The target is a metallophosphoesterase from Alphaproteobacteria.

Target sequence: MTAHTDGPSRGVEVVRRAAPAGGPTSAKTGGRVVYAVGDVHGRYDLLVELLEAIVADVATLAPADKPLLIFVGDYVDRGPASAKVVSTLVWLSRHATVEVAFLRGNHEEMLLTFLAEPDKALPWLQFGGAETLAAYDVAVPGDDLAERCWAVRDALMDRLPASHLQFLRALPTQVTCGDYVFVHAGLRPGVPLARQDEDDLLWIRDEFLEGEYRFEKIVVHGHSWTDDMPEVTRYRIGIDTGAYATGVLTAVRLADSTVEFLQARACAPTSAPAATPVA

Starting binder: MKDFDDDDLDDLLEDLEELFEDFPDFSDDFDDDFDDFLEDLYEIIKFLARIEFSSPSDDDDDYFEDFYDDYIDLAMILLRFFFLGYFFARRRR

In silico complex, binder last:
């Protein structure tokens, strides 16, 4: 960047879009304006520009709008800058004067399992965990991973700041605001919100995505993505746009039934995703 | 391994504090809240500098300048989220 004072974009543009027709028509946020951010996956460059757009938008609100900022999980893995992402979120959790909430994603769950029992979480390294290790300056062995995983876990524990570990261990699995519920993955149809299994909140895909179940609340979720556009139905809003592959990080802005999107979009075109659905 | 110089970090923090000399007084607890903000920001910057400079390259001088620019951007965004509620509350009045 030749002139940092010229308003750096990091090759990123933020666009604002109205939601397509077919979404919620009578939902309430209780007079609050809510921003929910989809799966970041180490894309600090996209996160920074998206947060700048969010803070600028909050500055236009009236005091009665009581803004709320939610992150739906999957902060780590795949992308290059997981340590910078988690550092930013830890700081926001401590010092932001806007109310913030941070959900656990399945990638945070895998990371925590690796720290506790690395031999039971070897697939994590293949589903983007190697990039997280690299972001914390932990060498990833090229072979004999099953034998060497305990040494890798110990190295990660040594490099991981106490504040990052505390943050990751404290992540809840759901948040509600008015007629909306925010979860990482989704809800199991036919199960009341109060009885949802935590594994489903972190991992569910097709059983939630296929069909049009009327849940108790409209579900805002990440985890599953098709392309660089969010998905909106009468019953759910999917805000994972595959940032690590598409170069697009998405936030939804909710004000009662008004639904809008903010998208940080990398200027360079992205490859077609080869993502593994389980992670 | 070369760390981000403590004098460089002190200069950054002094520049940030100067940006706030013209800001209006927000609350009785502001000085303590701002001190806590700066302490945590300092620790975050030290941590990130340790990671980014743990593997030196042939272009170390350019790397430090890029790192400094990145820290300014991060600090400015974090400062906006720190001050936002204070500005928001003042507009109620």
């Amino acid at each position: 960047m030749t002139a940092h004072t010229d308003g750096p974009s990091r090759g990123v543009e933020v666009v604002r879009r109205a939601a397509p027709a077919g979404g919620p028509t009578s939902a309430k946020t209780g007079g609050r304006v809510v921003y929910a951010v989809g799966d970041v996956h180490g894309r600090y460059d996209l996160l920074v520009e998206l947060l700048e757009a969010i803070v600028a938008d909050v500055a236009t609100l009236a005091p009665a709008d009581k803004p709320l900022l939610i992150f739906v999980g999957d902060y780590v893995d795949r992308g290059p800058a997981s340590a910078k992402v988690v550092s930013t979120l830890v700081w926001l959790s401590r010092h932001a004067t806007v109310e913030v909430a941070f959900l656990r994603g399945n990638h945070e769950e895998m990371l925590l399992t690796f720290l506790a029992e690395p031999d039971k979480a070897l697939p994590w390294l293949q589903f983007g965990g190697a990039e997280t290790l690299a972001a914390y300056d932990v060498a990833v062995p090229g072979d004999d991973l099953a034998e060497r995983c305990w040494a890798v876990r110990d190295a990660l524990m040594d490099r991981l700041p106490a504040s990052h570990l505390q943050f990751l261990r404290a992540l809840p699995t759901q948040v509600t605001c008015g007629d909306y519920v925010f979860v990482h993955a989704g809800l199991r149809p036919g199960v009341p919100l109060a009885r949802q299994d935590e594994d489903d909140l972190l991992w569910i895909r097709d059983e939630f995505l296929e069909g049009e179940y009327r849940f108790e609340k409209i579900v805002v979720h990440g985890h599953s993505w098709t392309d660089d556009m969010p998905e909106v139905t009468r019953y759910r809003i999917g805000i994972d746009t595959g940032a690590y592959a598409t170069g697009v990080l998405t936030a939804v802005r909710l004000a009662d039934s008004t639904v809008e999107f903010l998208q940080a979009r990398a200027c360079a075109p992205t490859s077609a995703p080869a993502a593994t659905p389980v992670a | 391994m070369k760390d981000f110089d403590d004098d460089d970090l002190d200069d950054l923090l002094e520049d940030l504090e100067e940006l706030f000399e013209d800001f209006p007084d927000f609350s009785d607890d502001f000085d303590d809240d701002f001190d806590d903000f700066l302490e945590d920001l300092y620790e975050i910057i030290k941590f990130l500098a340790r990671i980014e400079f743990s593997s030196p390259s042939d272009d170390d001088d350019d790397y430090f300048e890029d790192f400094y620019d990145d820290y300014i951007d991060l600090a400015m965004i974090l400062l906006r989220f720190f001050f936002l509620g204070y500005f928001f509350a003042r507009r109620r009045r």

All structures and binding effects here come from computation rather than measurement.

The first variant makes the binder replacements D36N, F37I, L84G and Y86L. Asp36 grazes target His95, Phe37 meets Trp91 and His95, Leu84 covers Val55, Val58, Ala59 and Val98, and Tyr86 rests on Thr97. Predicted affinity falls sharply. Three positions keep their partners, but Gly84 has no side chain to cover the hydrophobic patch and favors helices poorly, making it the likeliest cause. The starting binder remains the baseline.

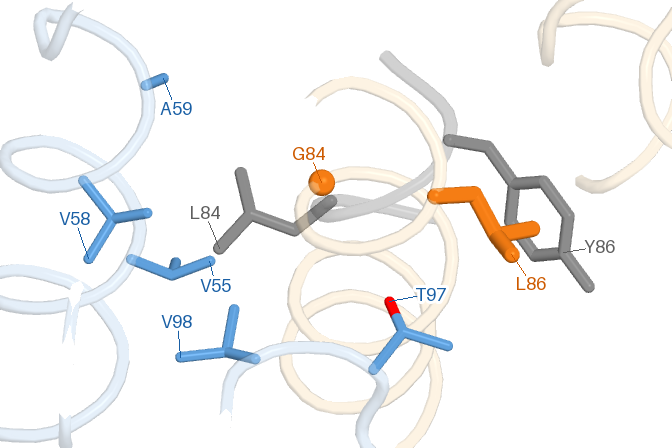
L84G and Y86L near target Val55, Val58, Ala59, Thr97 and Val98, with old side chains gray, new ones orange and target residues blue. Here and below, any dashes link polar atoms that lie close in one sampled model; the text follows the consensus of the predictions, so the two can differ.

Next come D36H, I51R, I77D and R80M. Binder Asp36 and Ile51 touch the target lightly, Ile77 sits against target Val48, Leu51 and Glu52, and Arg80 forms a salt bridge with that glutamate. Predicted binding is much weaker, and no reliable bound arrangement emerges. Plausibly, Asp77 puts negative charge beside hydrophobic residues and an acid just as Arg80's positive charge disappears.

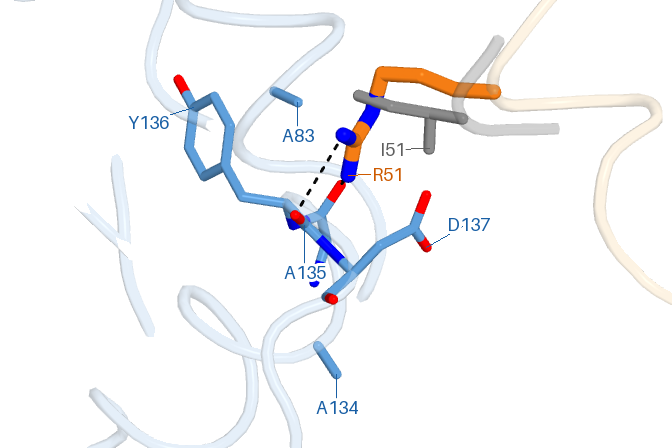
I51R near target Ala83, Ala135 and Tyr136.

E52D and D73H change two binder acids that form salt bridges with target Lys84 and Arg10, respectively. The pair is predicted to be helpful and enters the baseline. Asp52 keeps its bridge, while His73 trades its own for a hydrogen bond to target Glu49. Removing a negative charge near that glutamate may help, though neither replacement is tested alone.

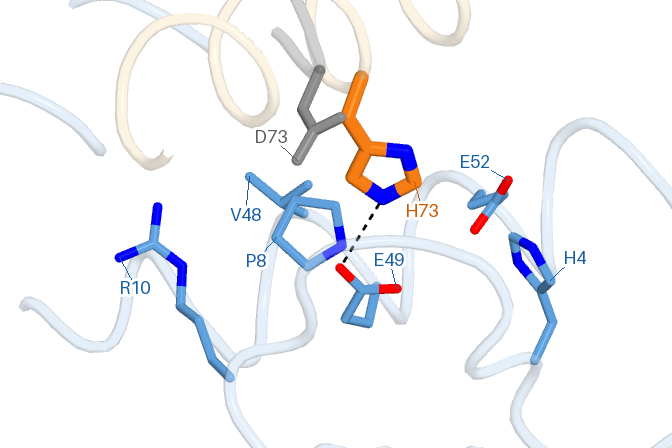
D73H near target Arg10, Glu49 and Glu52.

The next variant carries L41F, I51T, G85R and R91K. On the binder, Leu41 brushes target Trp91, Ile51 leans on Lys84, Gly85's backbone hydrogen-bonds to Thr97, and Arg91 reaches Pro63 and the Leu61 backbone. It is predicted to bind more weakly, so the baseline stands. Arg85 preserves the backbone bond, but Thr51 and Lys91 lose their predecessors' contacts. Lysine offers fewer hydrogen-bond donors than arginine, which may matter beside this loop.

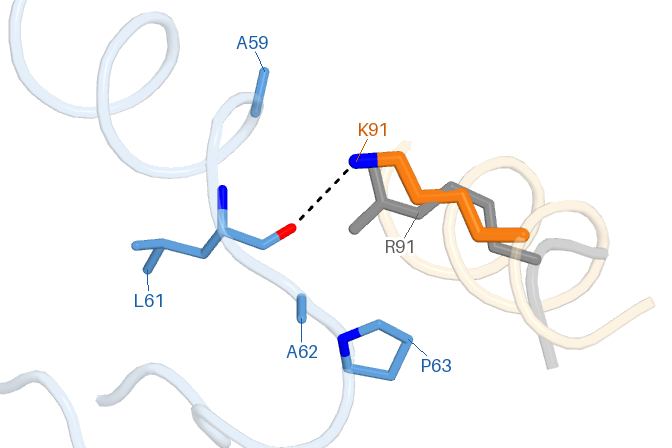
R91K near target Ala59, Leu61 and Pro63.

F47I, L74M, L78I and R80H follow. Binder Phe47 nestles among target Ala83, Ser87, Tyr136, Pro161 and His164, Leu74 makes only glancing contacts, Leu78 meets Trp91, and Arg80 lies over Val55 and Ala56. The set is predicted to be very harmful. The binder shifts, and although Met74 and Ile78 gain contacts, Ile47 has no lasting partner. Isoleucine probably cannot fill the ring's space.

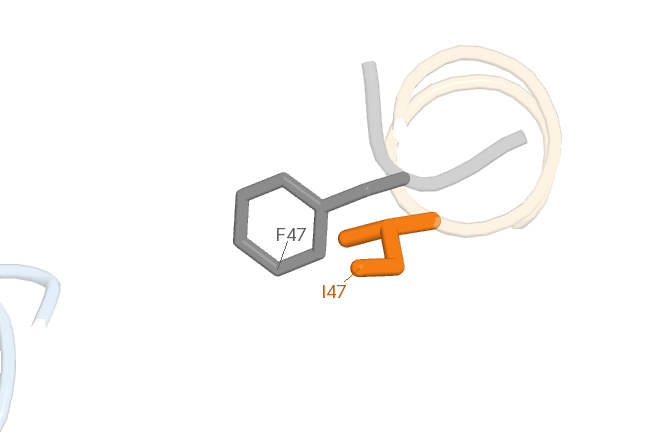
F47I, with the old binder overlaid on the new pose and no target residue near enough to draw.

Another variant combines I44P, I51E, L74F and L78I. Binder Ile44 contacts target Ser87 and Trp91, Ile51 meets Lys84, Leu74 skims Tyr44 and Thr88, and Leu78 touches Trp91. Predicted affinity drops steeply. Phe74 makes fuller contact and Ile78 retains Trp91, but Glu51 finds no partner and Pro44 only grazes Ser87. Proline lacks the amide hydrogen a helix needs, so it probably distorts the binder's second helix.

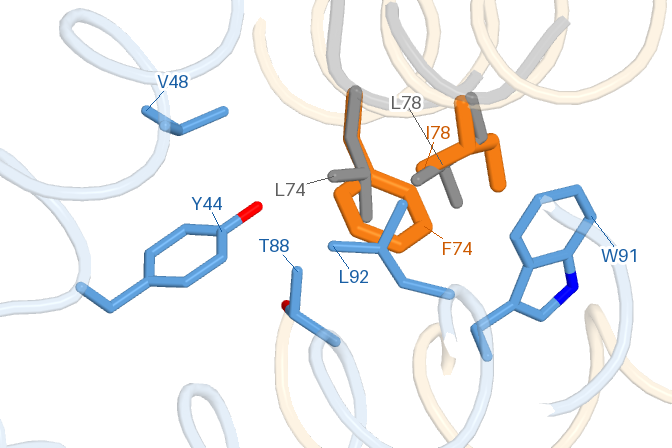
L74F and L78I near target Tyr44, Thr88 and Trp91.

Now take F37M, L48H, F88M and R92A. Binder Phe37 rests on target Trp91, Leu48 on Lys84, Phe88 on Pro63 and Pro67, and Arg92 on Pro63. Predicted binding is stronger, and all four join the baseline. Every one of those contacts survives, while Met37 adds His95, Met88 adds Leu61, and His48 reaches Tyr44 and hydrogen-bonds to Ser87. Flexible methionines and a polar ring may fit these surfaces better, though the credit cannot be divided.

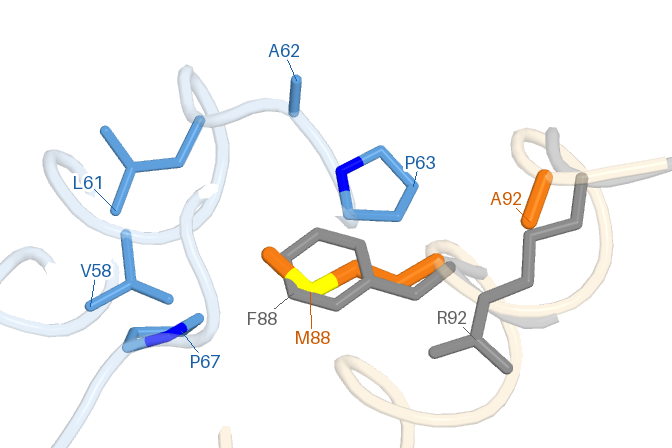
F88M and R92A near target Leu61, Pro63 and Pro67.

D40F, R80S, F82L and M88V are tried on this baseline. Binder Asp40 bonds with target Arg94 and His95, Arg80 pairs with Glu52, Phe82 lies against His95, and Met88 spans Leu61, Pro63 and Pro67. Predicted affinity falls. Phe40 touches target Val90, Trp91, Arg94 and His95, and Leu82 keeps its contacts, but two salt bridges vanish and Val88 reaches only Pro63. The added hydrophobic contact apparently cannot repay those losses.

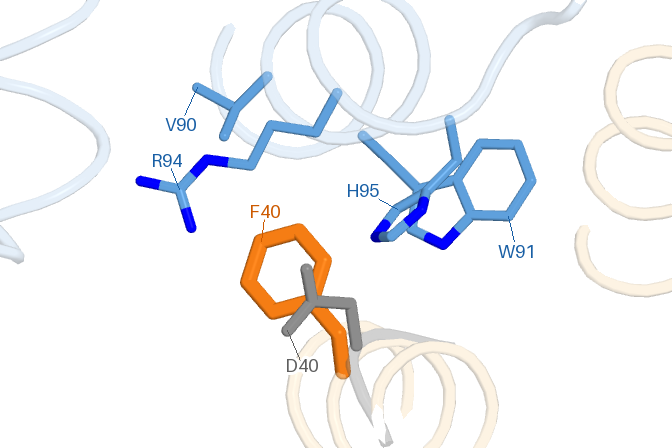
D40F near target Val90, Trp91, Arg94 and His95.

In the variant with F47M, L78R, F82Y and R91K, binder Phe47 starts against target Ala83, Ser87, Pro161 and His164, Leu78 against Trp91 and Leu92, Phe82 against His95, and Arg91 bonded to the Ala59 and Leu61 backbones. The combination is predicted to be harmful. Tyr82 changes little, but Met47 retains only His164 and Lys91 loses the Leu61 bond. Arg78 hydrogen-bonds to Thr88, yet leaves Leu92 and brings charge to a hydrophobic spot, another possible cost.

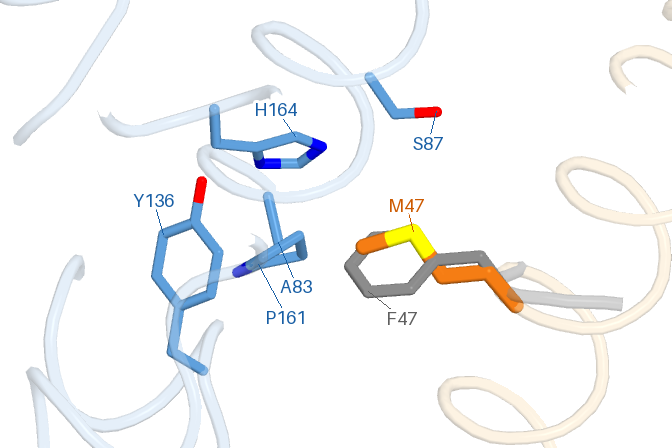
F47M near target Ala83, Ser87, Pro161 and His164.

D3E and I44L alter binder Asp3, a loop residue with no persistent target contact, and Ile44, which meets target Ser87, Thr88 and Trp91. They are predicted to be harmless but bring no gain, so the baseline stays. Glu3 remains unengaged, and Leu44 holds Ser87 and Trp91, suggesting that a similarly sized hydrophobic side chain suffices.

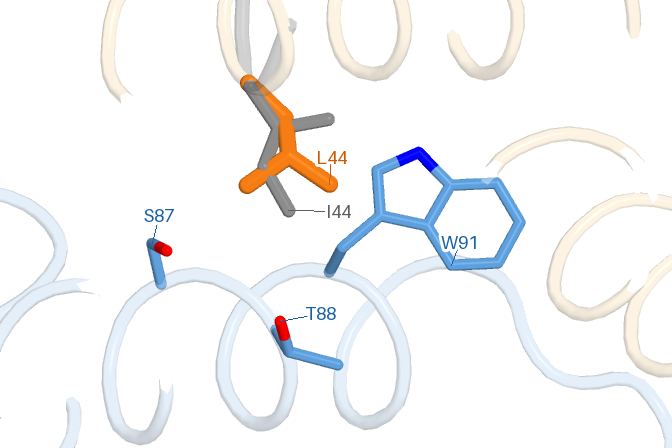
I44L near target Ser87, Thr88 and Trp91.

With D70T and F82E, the residues replaced are binder Asp70, paired with target Arg10, and Phe82, which touches His95 and bonds through its backbone to Thr97. This variant is predicted to bind far more weakly. Thr70 loses the salt bridge, though binder Asp69 takes it up, and Glu82 keeps both contacts. These changes hardly explain so large a drop. Partly burying Glu82's charge may contribute, as may binder Phe47 losing most of its partners.

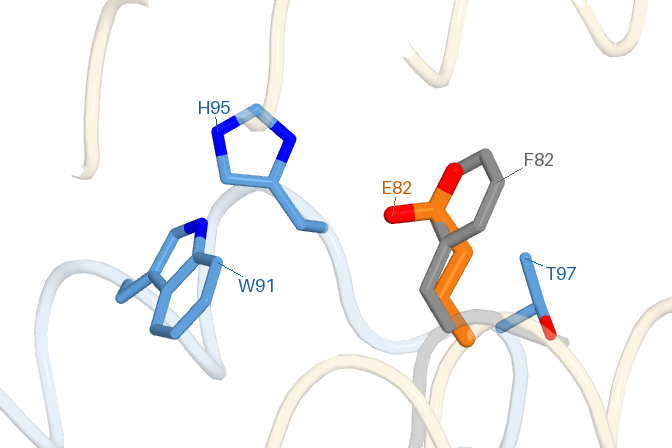
F82E near target Trp91, His95 and Thr97.

Consider M37L, D69Y, H73W and L78W. Binder Met37 contacts target Trp91 and His95, Asp69 grazes Arg10, His73 touches Arg10 and bonds to Glu49, and Leu78 meets Trp91 and Leu92. Predicted affinity falls a long way. Leu37 keeps its partners and Tyr69 finds target His4, but Trp73 gives up the hydrogen bond and Trp78 trades Leu92 for Thr88. The two bulky rings may prevent the helix from seating closely.

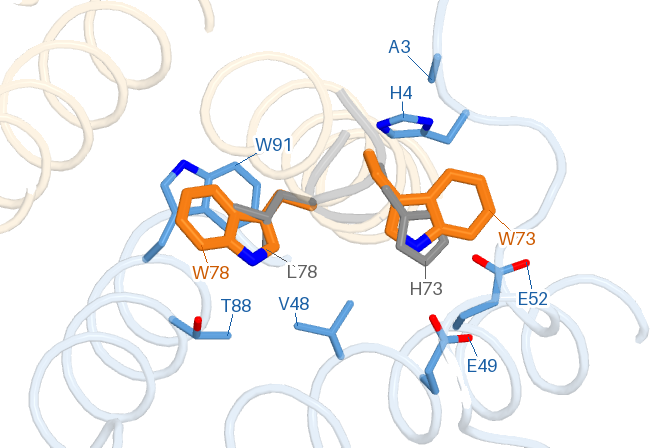
H73W and L78W near target Glu49, Glu52, Thr88 and Trp91.

F26I, F47Y, H48Q and L84V involve binder Phe26, in an unengaged loop, Phe47, beside target Pro161 and His164, His48, bonded to Ser87, and Leu84, over Val55, Val58 and Ala59. Predicted binding is essentially unchanged, and the baseline is kept. Tyr47 retains most of the ring's contacts, Gln48 hydrogen-bonds to target Tyr44, Ser87 and Thr88, and Val84 covers the same patch. Preserving each interface position's chemical character seems to be enough.

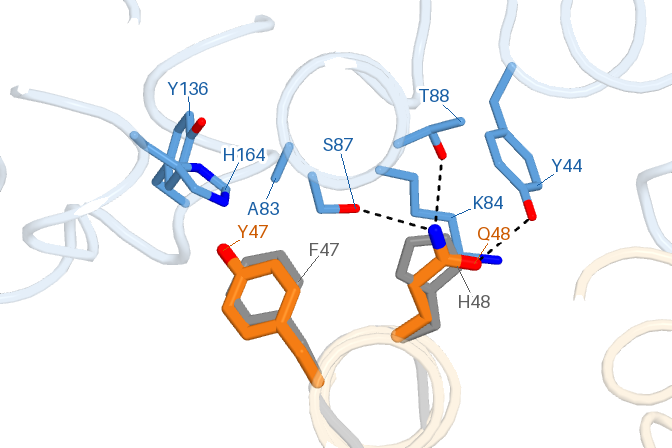
F47Y and H48Q near target Tyr44, Ser87, Thr88 and His164.

F47I returns alongside H73S, I77R and L78V. Binder Phe47 occupies its site by target His164, His73 bonds to Glu49, Ile77 covers Val48, Leu51 and Glu52, and Leu78 contacts Trp91 and Leu92. The predicted loss of affinity is large. Arg77 gains a salt bridge to Glu49 but leaves target Leu51, while Ile47 makes only faint contact, Ser73 disengages and Val78 loses Leu92. One new charge pair probably cannot offset so much lost packing.

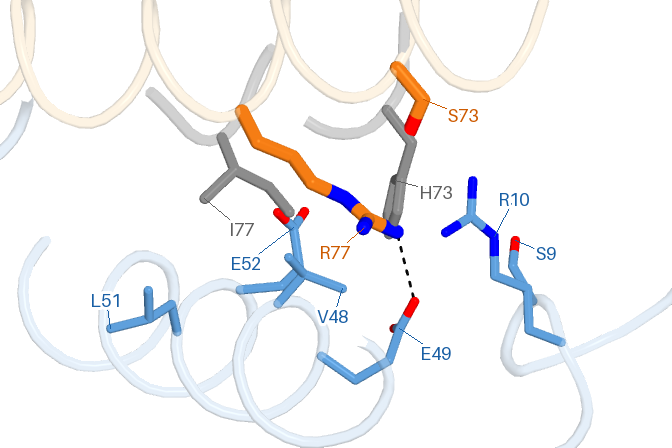
I77R and H73S near target Arg10, Val48, Glu49 and Leu51.

A further variant has H48E, I51M, R80M and M88N. Binder His48 bonds to target Ser87, Ile51 rests on Lys84, Arg80 pairs with Glu52, and Met88 spans Leu61, Pro63 and Pro67. Predicted binding is weaker. Glu48 hydrogen-bonds to Tyr44 instead, Met51 leaves Lys84, Met80 cannot form the salt bridge, and Asn88 touches only Pro63. Several modest losses probably add up.

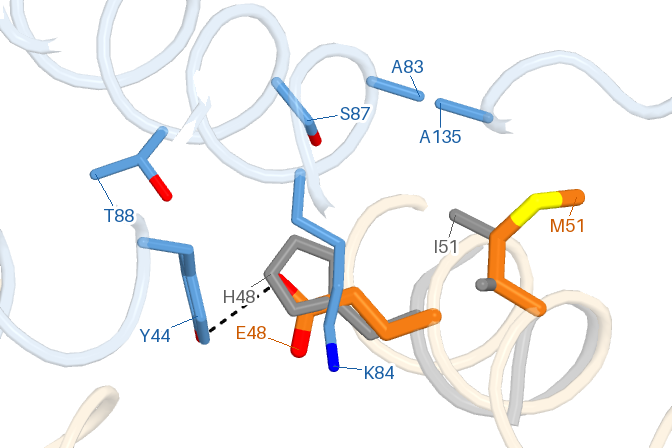
H48E and I51M near target Tyr44, Lys84, Ser87 and Ala135.

Then come L41Y, L78M, F81S and L84F. Binder Leu41 and Leu78 contact target Trp91, Phe81 sits among Leu51, Val55, Leu69, Leu92 and Ala96, and Leu84 covers Val55, Val58 and Ala59. The replacements are predicted to be harmful. Tyr41 and Met78 keep Trp91, and Phe84 moves toward Pro67 and Val98. Ser81 retains the backbone bonds to Thr97 but vacates the hydrophobic pocket, the likeliest cost.

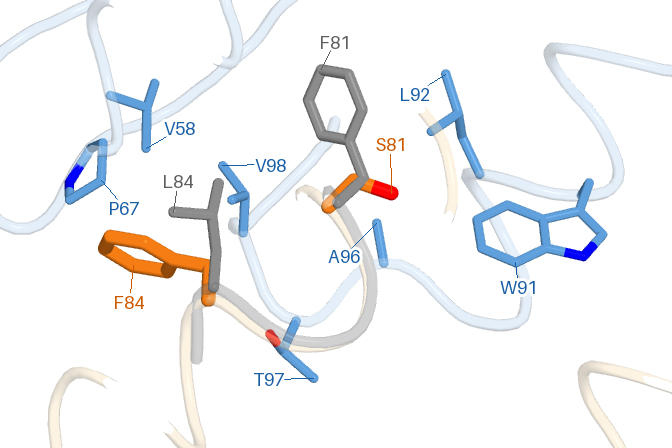
F81S and L84F near target Val58, Pro67, Leu92, Thr97 and Val98.

The best design overall carries F37M, L48H, E52D, D73H, F88M and R92A. It is predicted to bind more tightly than the starting binder, with a confidently modelled interface.

Final binder: MKDFDDDDLDDLLEDLEELFEDFPDFSDDFDDDFDDMLEDLYEIIKFHARIDFSSPSDDDDDYFEDFYDDYIHLAMILLRFFFLGYFMARRAR

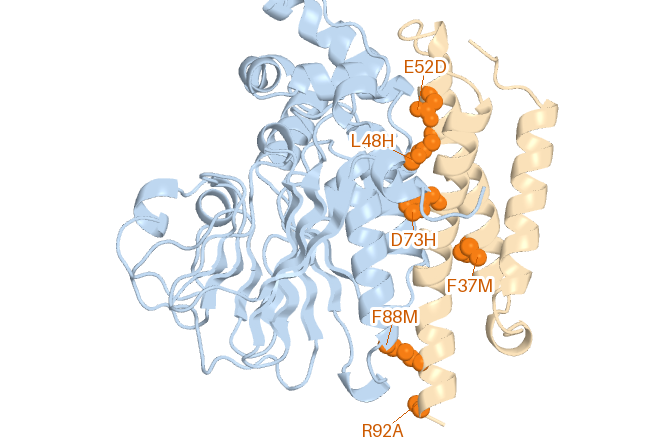
The final complex, with the target pale blue, the binder pale orange and the changed side chains as orange spheres.

For this target, the predictions favor two binder helices with closely fitted hydrophobic side chains, though grouped replacements make individual preferences tentative. Binder position 47 suits phenylalanine or tyrosine, and Phe81 fills the pocket around target Leu51 and Leu92. Binder Met37, Leu41, isoleucine or leucine at 44, and Leu78 surround target Trp91. Binder Ile51, Ile77, Phe82, leucine or valine at 84, and Met88 extend the packing.

The favored polar contacts are salt bridges from binder Asp40, Asp52, Asp70 and Arg80 to target Arg94, Lys84, Arg10 and Glu52, respectively. Hydrogen bonds come from binder histidine or glutamine at 48, His73, Arg91 and the backbone facing target Thr97. The predictions argue against proline at binder position 44, nonaromatic residues at 47, charge at 77, 78 or 82, tryptophans at 73 and 78, and short side chains at 81 and 88 or glycine at 84.